# Recognizing a charged helical surface on a DUF2277 protein

A helical surface that mixes acidic, basic and nonpolar side chains sets a binder two tasks at once: it must cover the hydrocarbon, and it must offer partners to the polar groups it shields from water. Such a site, on a bacterial DUF2277 domain-containing protein, was the target for an antibody Fv. All structures and changes in binding described here came from computation, not experiment.

Target sequence: MCRNIKRLRQPDRQPNDQELHDAALQFVRKISGFHAPSQANEAAFNAAVRDVAGVARVLFRSLHVHGHHTEAAV

Starting Fv: VH: QVQLVQSGAEVKKPGASVKVSCKASGYTSTYYFIHWVRQAPGQGLEWMGRINFESGSTKYAPRLQDRVTMTRDTSTSTVYMELSSLRSEDTAVYYCARIPYYYVSNIYWGQGTTVTVSS VL: DVVMTQSPLSLPVTLGQPASISCKSSQSLQRLLNLNLLNWFQQRPGQSPRRLIYENSLRDSGVPDRFSGSGSGTDFTLKISRVEAEDVGVYYCMQYLQEPLTFGQGTRLEIK

Predicted starting complex, target first:
Amino acid sequence: MCRNIKRLRQPDRQPNDQELHDAALQFVRKISGFHAPSQANEAAFNAAVRDVAGVARVLFRSLHVHGHHTEAAV
Amino acid sequence: QVQLVQSGAEVKKPGASVKVSCKASGYTSTYYFIHWVRQAPGQGLEWMGRINFESGSTKYAPRLQDRVTMTRDTSTSTVYMELSSLRSEDTAVYYCARIPYYYVSNIYWGQGTTVTVSS
Amino acid sequence: DVVMTQSPLSLPVTLGQPASISCKSSQSLQRLLNLNLLNWFQQRPGQSPRRLIYENSLRDSGVPDRFSGSGSGTDFTLKISRVEAEDVGVYYCMQYLQEPLTFGQGTRLEIK
């Protein structure tokens, strides 16, 4: 089977934007079967990576992290 | 730390071509996009296109697609933008940038390359 | 192509006063979870553009909190709560919903 997607939740900080992007990219690669898309599929692939990263960021801004302040609205 | 360093200023005659380089450093992943944006004197920003550094796949602005070519050299982490059949209207500052298609908090712009097209 | 329209194009502001810049898109920039795919850039005289705001409302690293973005769908606003001398420059909105990426015309902010 494939490698797991890296856990992003950490006890002392939020994931940064590069970590969110890399996790989203790995997820979209795994489910699509593309390491990199063909030109015909690139727009859809890139939009998926963008949307998954954005959803993940909303998730982490909404999570309560023990001992830290988050600014996310639930 | 991500840095984008561009090649130096160019002076060209109408009908010639120009090739501007953009060297990237500090990236940990090869799956990223370099965009090219130009700005004519006193004018706004115009997107020219972008290249996927990992695959070499390109997308160009429709107005320019017949004259622009973007390539990359993975061994030097450098992308190139070549604009052919130059006109005086192509006089501009040309920027390379990582502009988010993706959720990435930092955008890095190159310092800009002035291309002057004159008789 | 998504057309981005800024107003005003010229914005003289008294130092210490608020400023507001409008950007309208020809189609909705809203995505899942109310994500709006709009950036705001600042270009100081003689410099490369700098991102201020991404996803319409998120401040980029190192951007002062006097800058804020609001709006959704097709109507967006950049606000500066108190203009400082260093804020002189041209401000651009940009959509990244689809290619070609497109910018507003720019708003020149000046201290009067």

Numbering is sequential along each chain. Antibody residues are marked heavy or light, and all others belong to the target. Each round began from the working design, the best so far, and was compared with it.

## The heavy CDR3 loop and the surrounding contacts

Round 1 put phenylalanine in place of heavy Tyr103 and isoleucine in place of heavy Ser105, and computed binding stayed about the same. The tyrosine had hydrogen-bonded to Arg57 and touched Asp17 and Ala53, whereas phenylalanine found no lasting partner. Isoleucine traded contact with Asp17 for packing against His21. Gains and losses may have balanced, and neither substitution was kept.

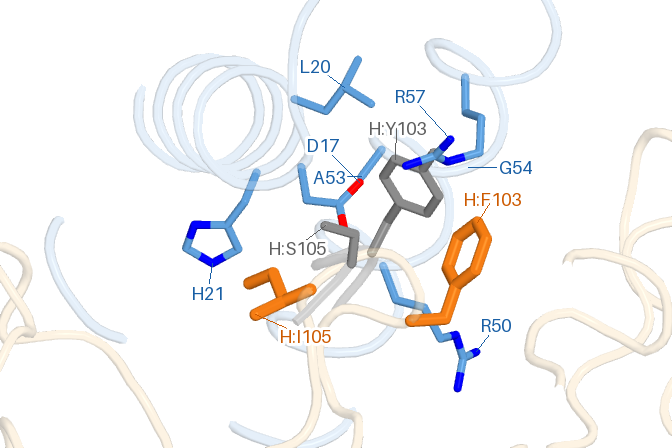
Phenylalanine in place of heavy Tyr103 and isoleucine in place of heavy Ser105, with old side chains gray, new ones orange, and target residues including Asp17, His21 and Arg57 blue. The close-ups each come from a single predicted structure, whose polar contacts are dashed; the text goes by what most predictions agree on, which may be fewer bonds.

Lysine in place of heavy Arg50 and tryptophan in place of heavy Tyr103 were predicted to be harmful in round 2. The arginine, in CDR2, had formed a salt bridge with Glu42. Lysine retains the charge but offers fewer hydrogen-bond donors, while tryptophan needs more room than tyrosine. The variant could not be placed reliably, so the cause remained open.

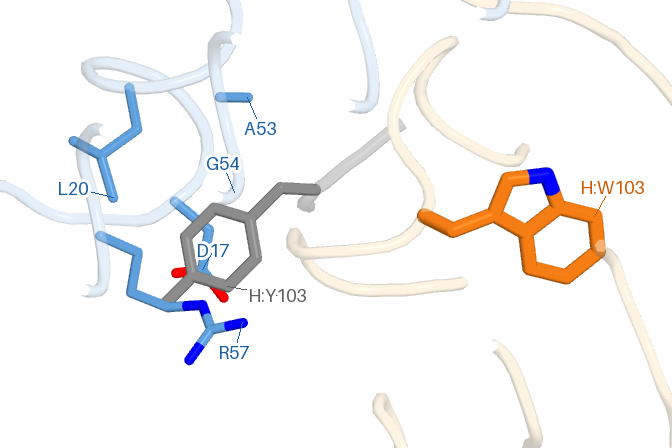
Tryptophan in place of heavy Tyr103, overlaid on the earlier pose near Asp17, Ala53 and Arg57.

In round 3, with threonine in place of heavy Tyr102, computed binding went up. Threonine still touched His21, Val49 and target Arg50 but gave up Asn46, while neighboring heavy Tyr101 settled against Asn46 and Val49. Removing a bulky ring probably let the loop fit more comfortably. This became the working design.

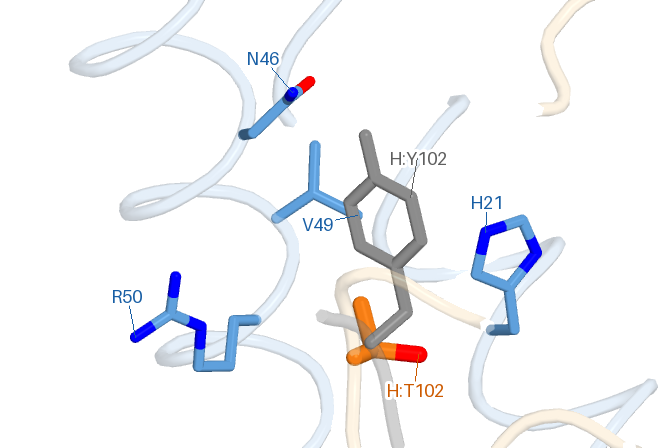
Threonine in place of heavy Tyr102, beside target His21, Asn46, Val49 and Arg50.

Round 4 combined methionine in place of heavy Glu54, lysine in place of heavy Ser105 and valine in place of light Leu35, and computed binding went down. The glutamate had paired with Arg29 and hydrogen-bonded to His35, the serine had made little contact, and the leucine had covered Gly54 and Val58. Losing the salt bridge was a plausible cost, but no dependable structure emerged to support this.

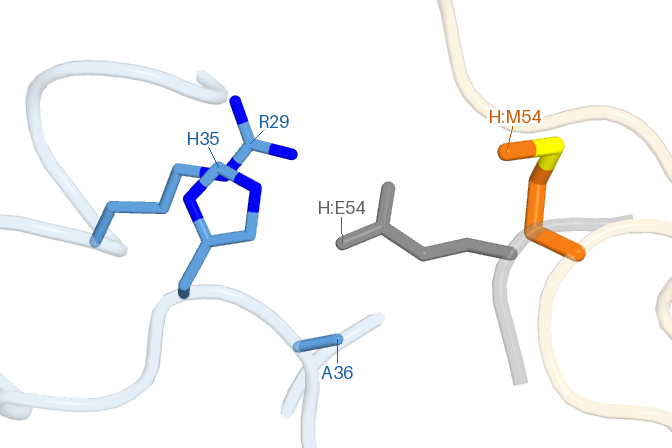
Methionine in place of heavy Glu54, near Arg29, His35 and Ala36.

Round 5 brought phenylalanine in place of heavy Val104, leucine in place of heavy Ser105 and serine in place of light Arg31. Computed binding rose sharply. Phenylalanine kept valine's contacts with Asp17 and Arg57, left His21, and reached Leu20 and Ala53. Leucine lay across Asp17, Gln18 and His21, a patch serine had only grazed, and heavy Thr102 gained a hydrogen bond to His21.

Removing light Arg31 sacrificed a salt bridge to Asp51 but took a positive charge away from target Arg50. Fuller packing and reduced repulsion may both have contributed, and all three substitutions were carried forward.

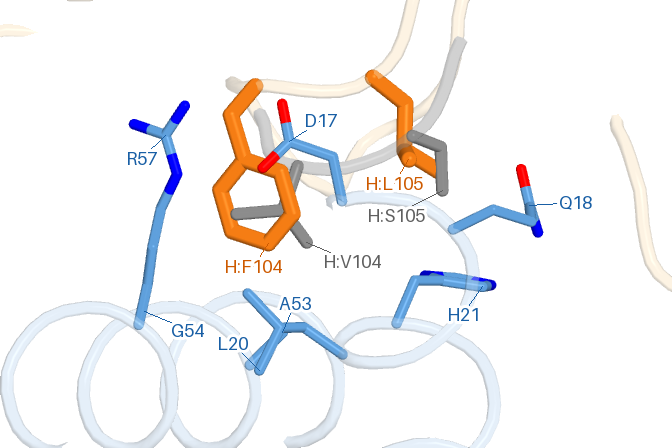
Phenylalanine in place of heavy Val104 and leucine in place of heavy Ser105, with Asp17, Gln18, Leu20, His21, Ala53 and Arg57.

With histidine in place of heavy Phe33 and glutamine in place of heavy Phe104, the round 6 variant was far less likely to bind, by the model. The first ring had rested on Glu42 and Asn46, and the second had spanned Leu20 and Ala53. More polar replacements presumably packed less well, although their positions were too uncertain to tell.

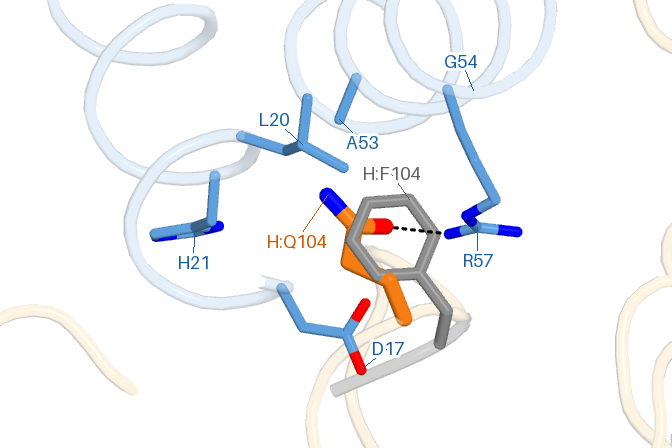
Glutamine in place of heavy Phe104, near Asp17, Leu20, Ala53 and Arg57.

## Heavy CDR1 and CDR2, from Arg29 to Asn46

In round 7, aspartate in place of heavy Glu54 and arginine in place of heavy Tyr103 were predicted to be very harmful. The shorter acid still paired with Arg29 but lost the hydrogen bond to His35. The tyrosine had by now come to lie against target Arg50 and Gly54, so its replacement set two positive charges side by side. Either defect could have mattered.

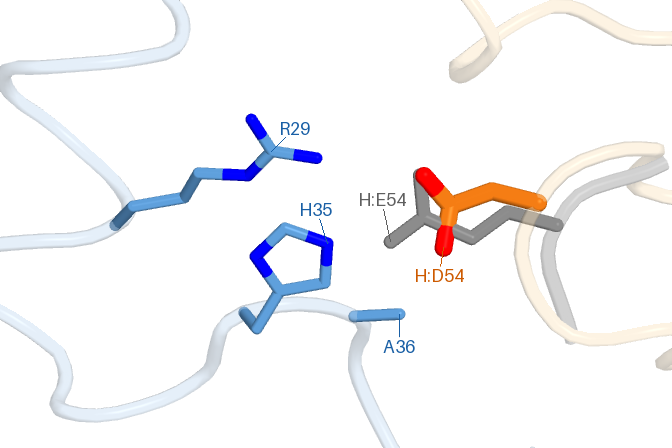
Aspartate in place of heavy Glu54, with Arg29, His35 and Ala36.

Round 8 introduced tyrosine in place of heavy Phe33 and aspartate in place of light Leu58, a pair predicted to be helpful. Tyrosine preserved the packing on Glu42 and Asn46 and added hydrogen bonds to both, although heavy Asn52 lost its bond to Glu42. The leucine had only brushed Arg57, and aspartate made no stable contact. The new hydroxyl thus seemed the likelier contributor, though it was not tested alone. Both substitutions entered the working design.

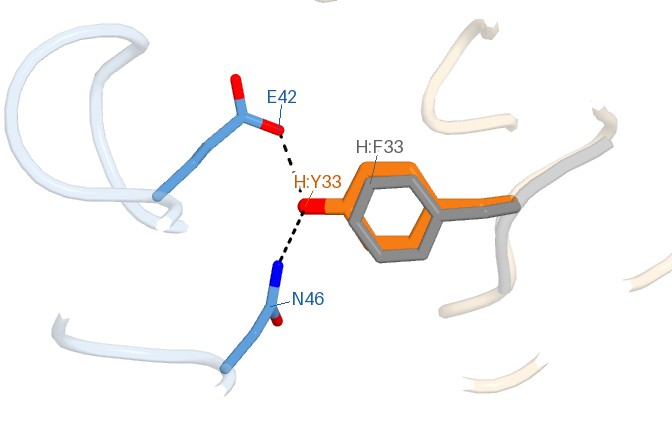
Tyrosine in place of heavy Phe33, beside Glu42 and Asn46.

Glycine in place of heavy Tyr31 and histidine in place of light Tyr54 sent computed binding steeply down in round 9. Heavy Tyr31 had nestled among Leu25, Ala36, Pro37 and Phe45 while hydrogen-bonding to Asn46. Glycine kept none of this, and the salt bridge from heavy Glu54 to Arg29 also disappeared. Histidine retained the light framework's hydrogen bond to Arg57, suggesting that the uncovered hydrophobic patch was the main cost.

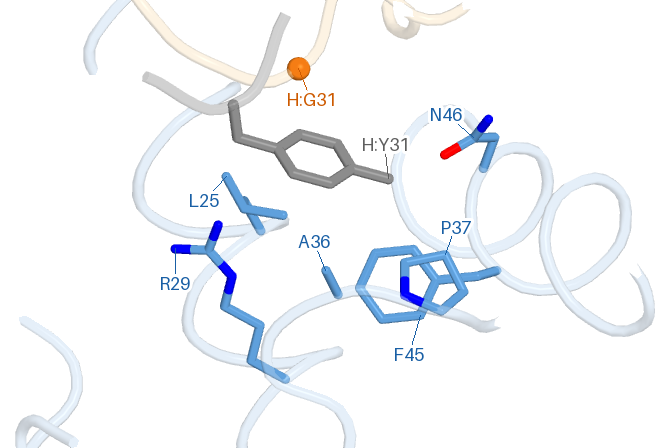
Glycine in place of heavy Tyr31, with Leu25, Ala36, Pro37, Phe45 and Asn46.

## The surface around His21 and its flanks

Round 10 put serine in place of heavy Leu105, and computed binding fell. Leucine's packing on Asp17, Gln18 and His21 shrank to a faint contact with Asp17, and heavy Thr102 lost its hydrogen bond. New contacts from heavy Tyr101 to His21 evidently did not compensate. This lone reversion indicated that the leucine mattered in its own right.

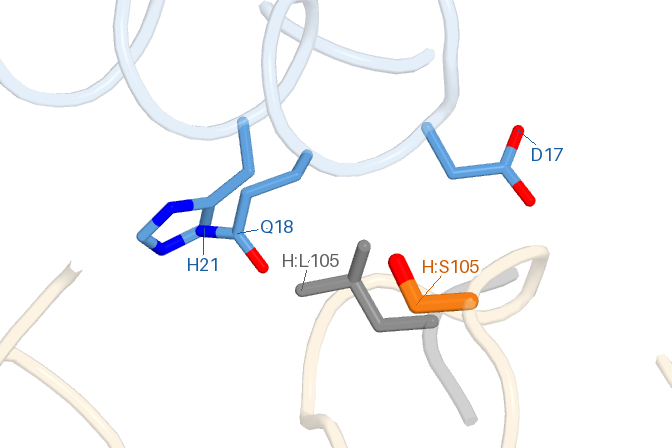
Serine in place of heavy Leu105, beside Asp17, Gln18 and His21.

Round 11 used phenylalanine in place of heavy Tyr101, serine in place of heavy Thr102 and alanine in place of light Ser31, leaving the Fv less likely to bind, by the model. The first still touched Asn46, the second still hydrogen-bonded to His21, and the third still skimmed target Arg50. Heavy Tyr33 lost packing on Asn46, but contacts appeared elsewhere, so there was no clear explanation.

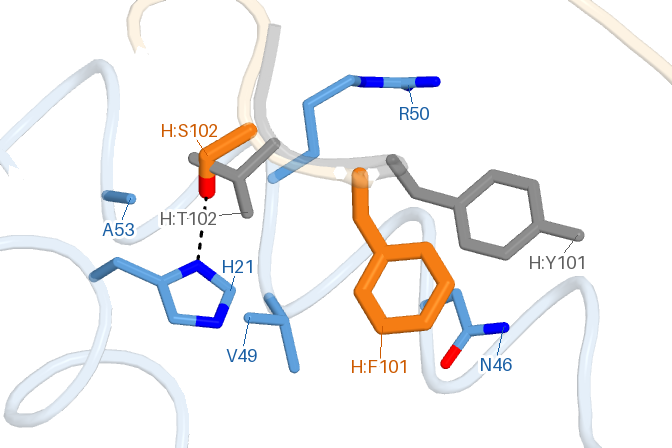
Phenylalanine in place of heavy Tyr101 and serine in place of heavy Thr102, near His21, Asn46 and Val49.

Isoleucine in place of heavy Leu105 and valine in place of light Leu37 lowered computed binding in round 12. Isoleucine met the same target residues as leucine, while the shorter valine nearly lost contact with target Arg50. That gap may have been responsible, though isoleucine's different branching could not be excluded.

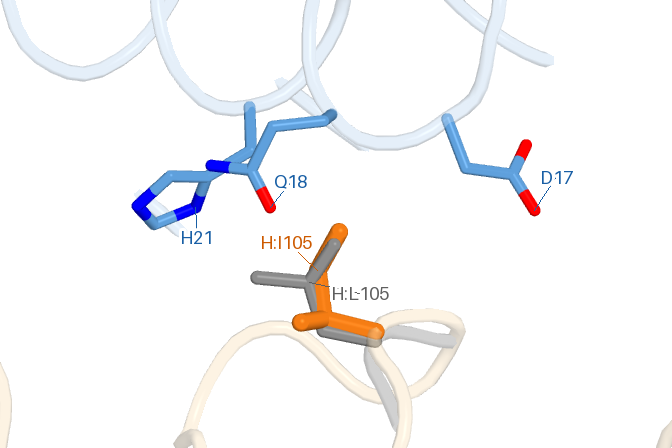
Isoleucine in place of heavy Leu105, with Asp17, Gln18 and His21.

In round 13, serine in place of heavy Thr102, threonine in place of heavy Tyr103 and phenylalanine in place of heavy Leu105 were predicted to be severely harmful. Serine lost His21, threonine did not reproduce tyrosine's packing on target Arg50 and Gly54, and phenylalanine missed Gln18. The fit apparently deteriorated along the loop.

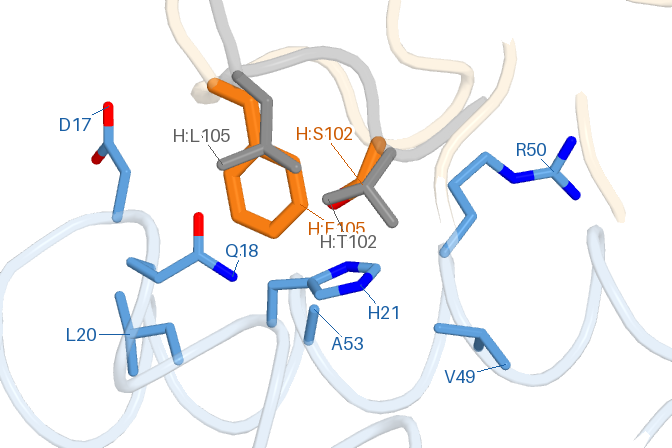
Serine in place of heavy Thr102 and phenylalanine in place of heavy Leu105, near Asp17, Gln18 and His21.

Round 14 tested serine in place of heavy Thr102 alone, and computed binding went down. Both residues touched and hydrogen-bonded to His21, so the contacts did not explain the difference. Threonine's methyl group may have filled space or steadied the loop.

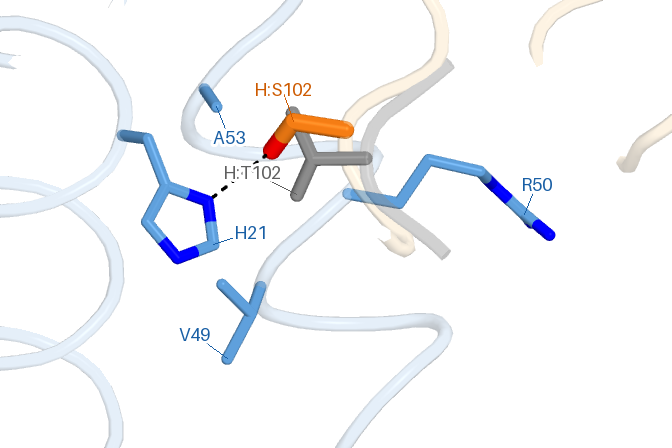
Serine in place of heavy Thr102, with target His21, Val49, Arg50 and Ala53.

Tyrosine in place of heavy Asn52, alanine in place of heavy Glu54 and lysine in place of light Ser31 were predicted to be harmful in round 15. Tyrosine packed on Glu42, which asparagine had scarcely reached. However, alanine abandoned Arg29 and His35, and lysine returned a positive charge to the vicinity of target Arg50. The Fv also shifted, and heavy Tyr31 lost Leu25, Pro37 and Phe45. These costs probably outweighed the new contacts.

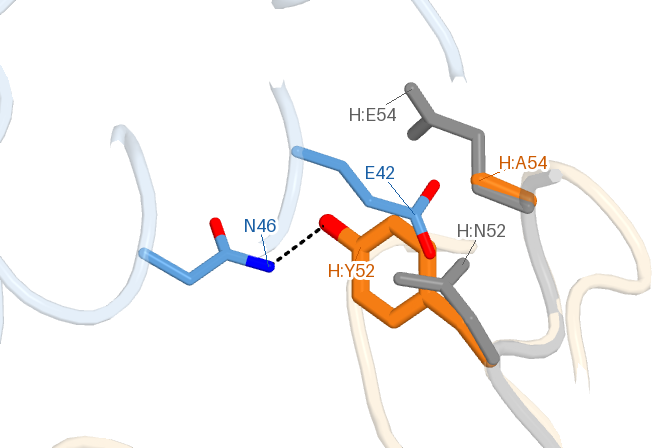
Tyrosine in place of heavy Asn52 and alanine in place of heavy Glu54, with Glu42 and Asn46 drawn and the earlier binder overlaid on the new pose.

## The interface as a whole

The best design was that of round 8, which differed from the start at heavy Tyr33, Thr102, Phe104 and Leu105 and at light Ser31 and Asp58. By the model it was far more likely to bind than the starting Fv, although confidence in its interface was moderate.

Final Fv: VH: QVQLVQSGAEVKKPGASVKVSCKASGYTSTYYYIHWVRQAPGQGLEWMGRINFESGSTKYAPRLQDRVTMTRDTSTSTVYMELSSLRSEDTAVYYCARIPYTYFLNIYWGQGTTVTVSS VL: DVVMTQSPLSLPVTLGQPASISCKSSQSLQSLLNLNLLNWFQQRPGQSPRRLIYENSDRDSGVPDRFSGSGSGTDFTLKISRVEAEDVGVYYCMQYLQEPLTFGQGTRLEIK

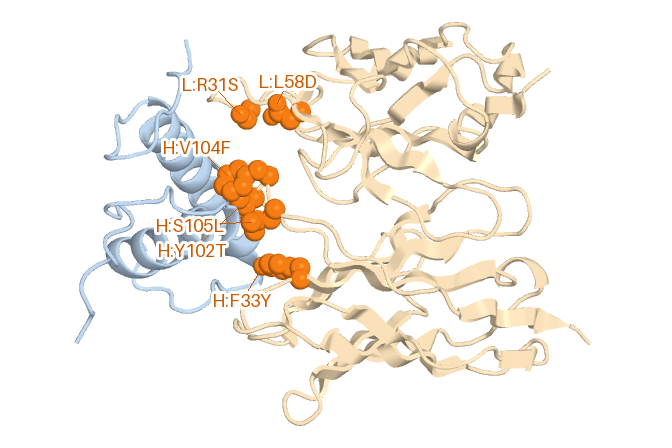
The final complex, with the target pale blue, the binder pale orange and side chains that differ from the start as orange spheres.

The predictions favored an interface carried mainly by the heavy chain. In its CDR1, Tyr31 covered the hydrophobic patch around target Phe45, and Tyr33 offered both a ring and a hydroxyl to target Glu42 and Asn46. In its CDR2, Arg50 and Glu54 supplied long, complementary charges for target Glu42 and Arg29. Its CDR3 did best with threonine at 102, aromatic rings at 103 and 104, and leucine at 105, although only the threonine and leucine were tested singly.

The predictions disfavored serine at heavy 102 or 105, along with combinations that stripped away the aromatic packing, shortened or neutralized heavy Glu54, or placed a positive charge beside target Arg50.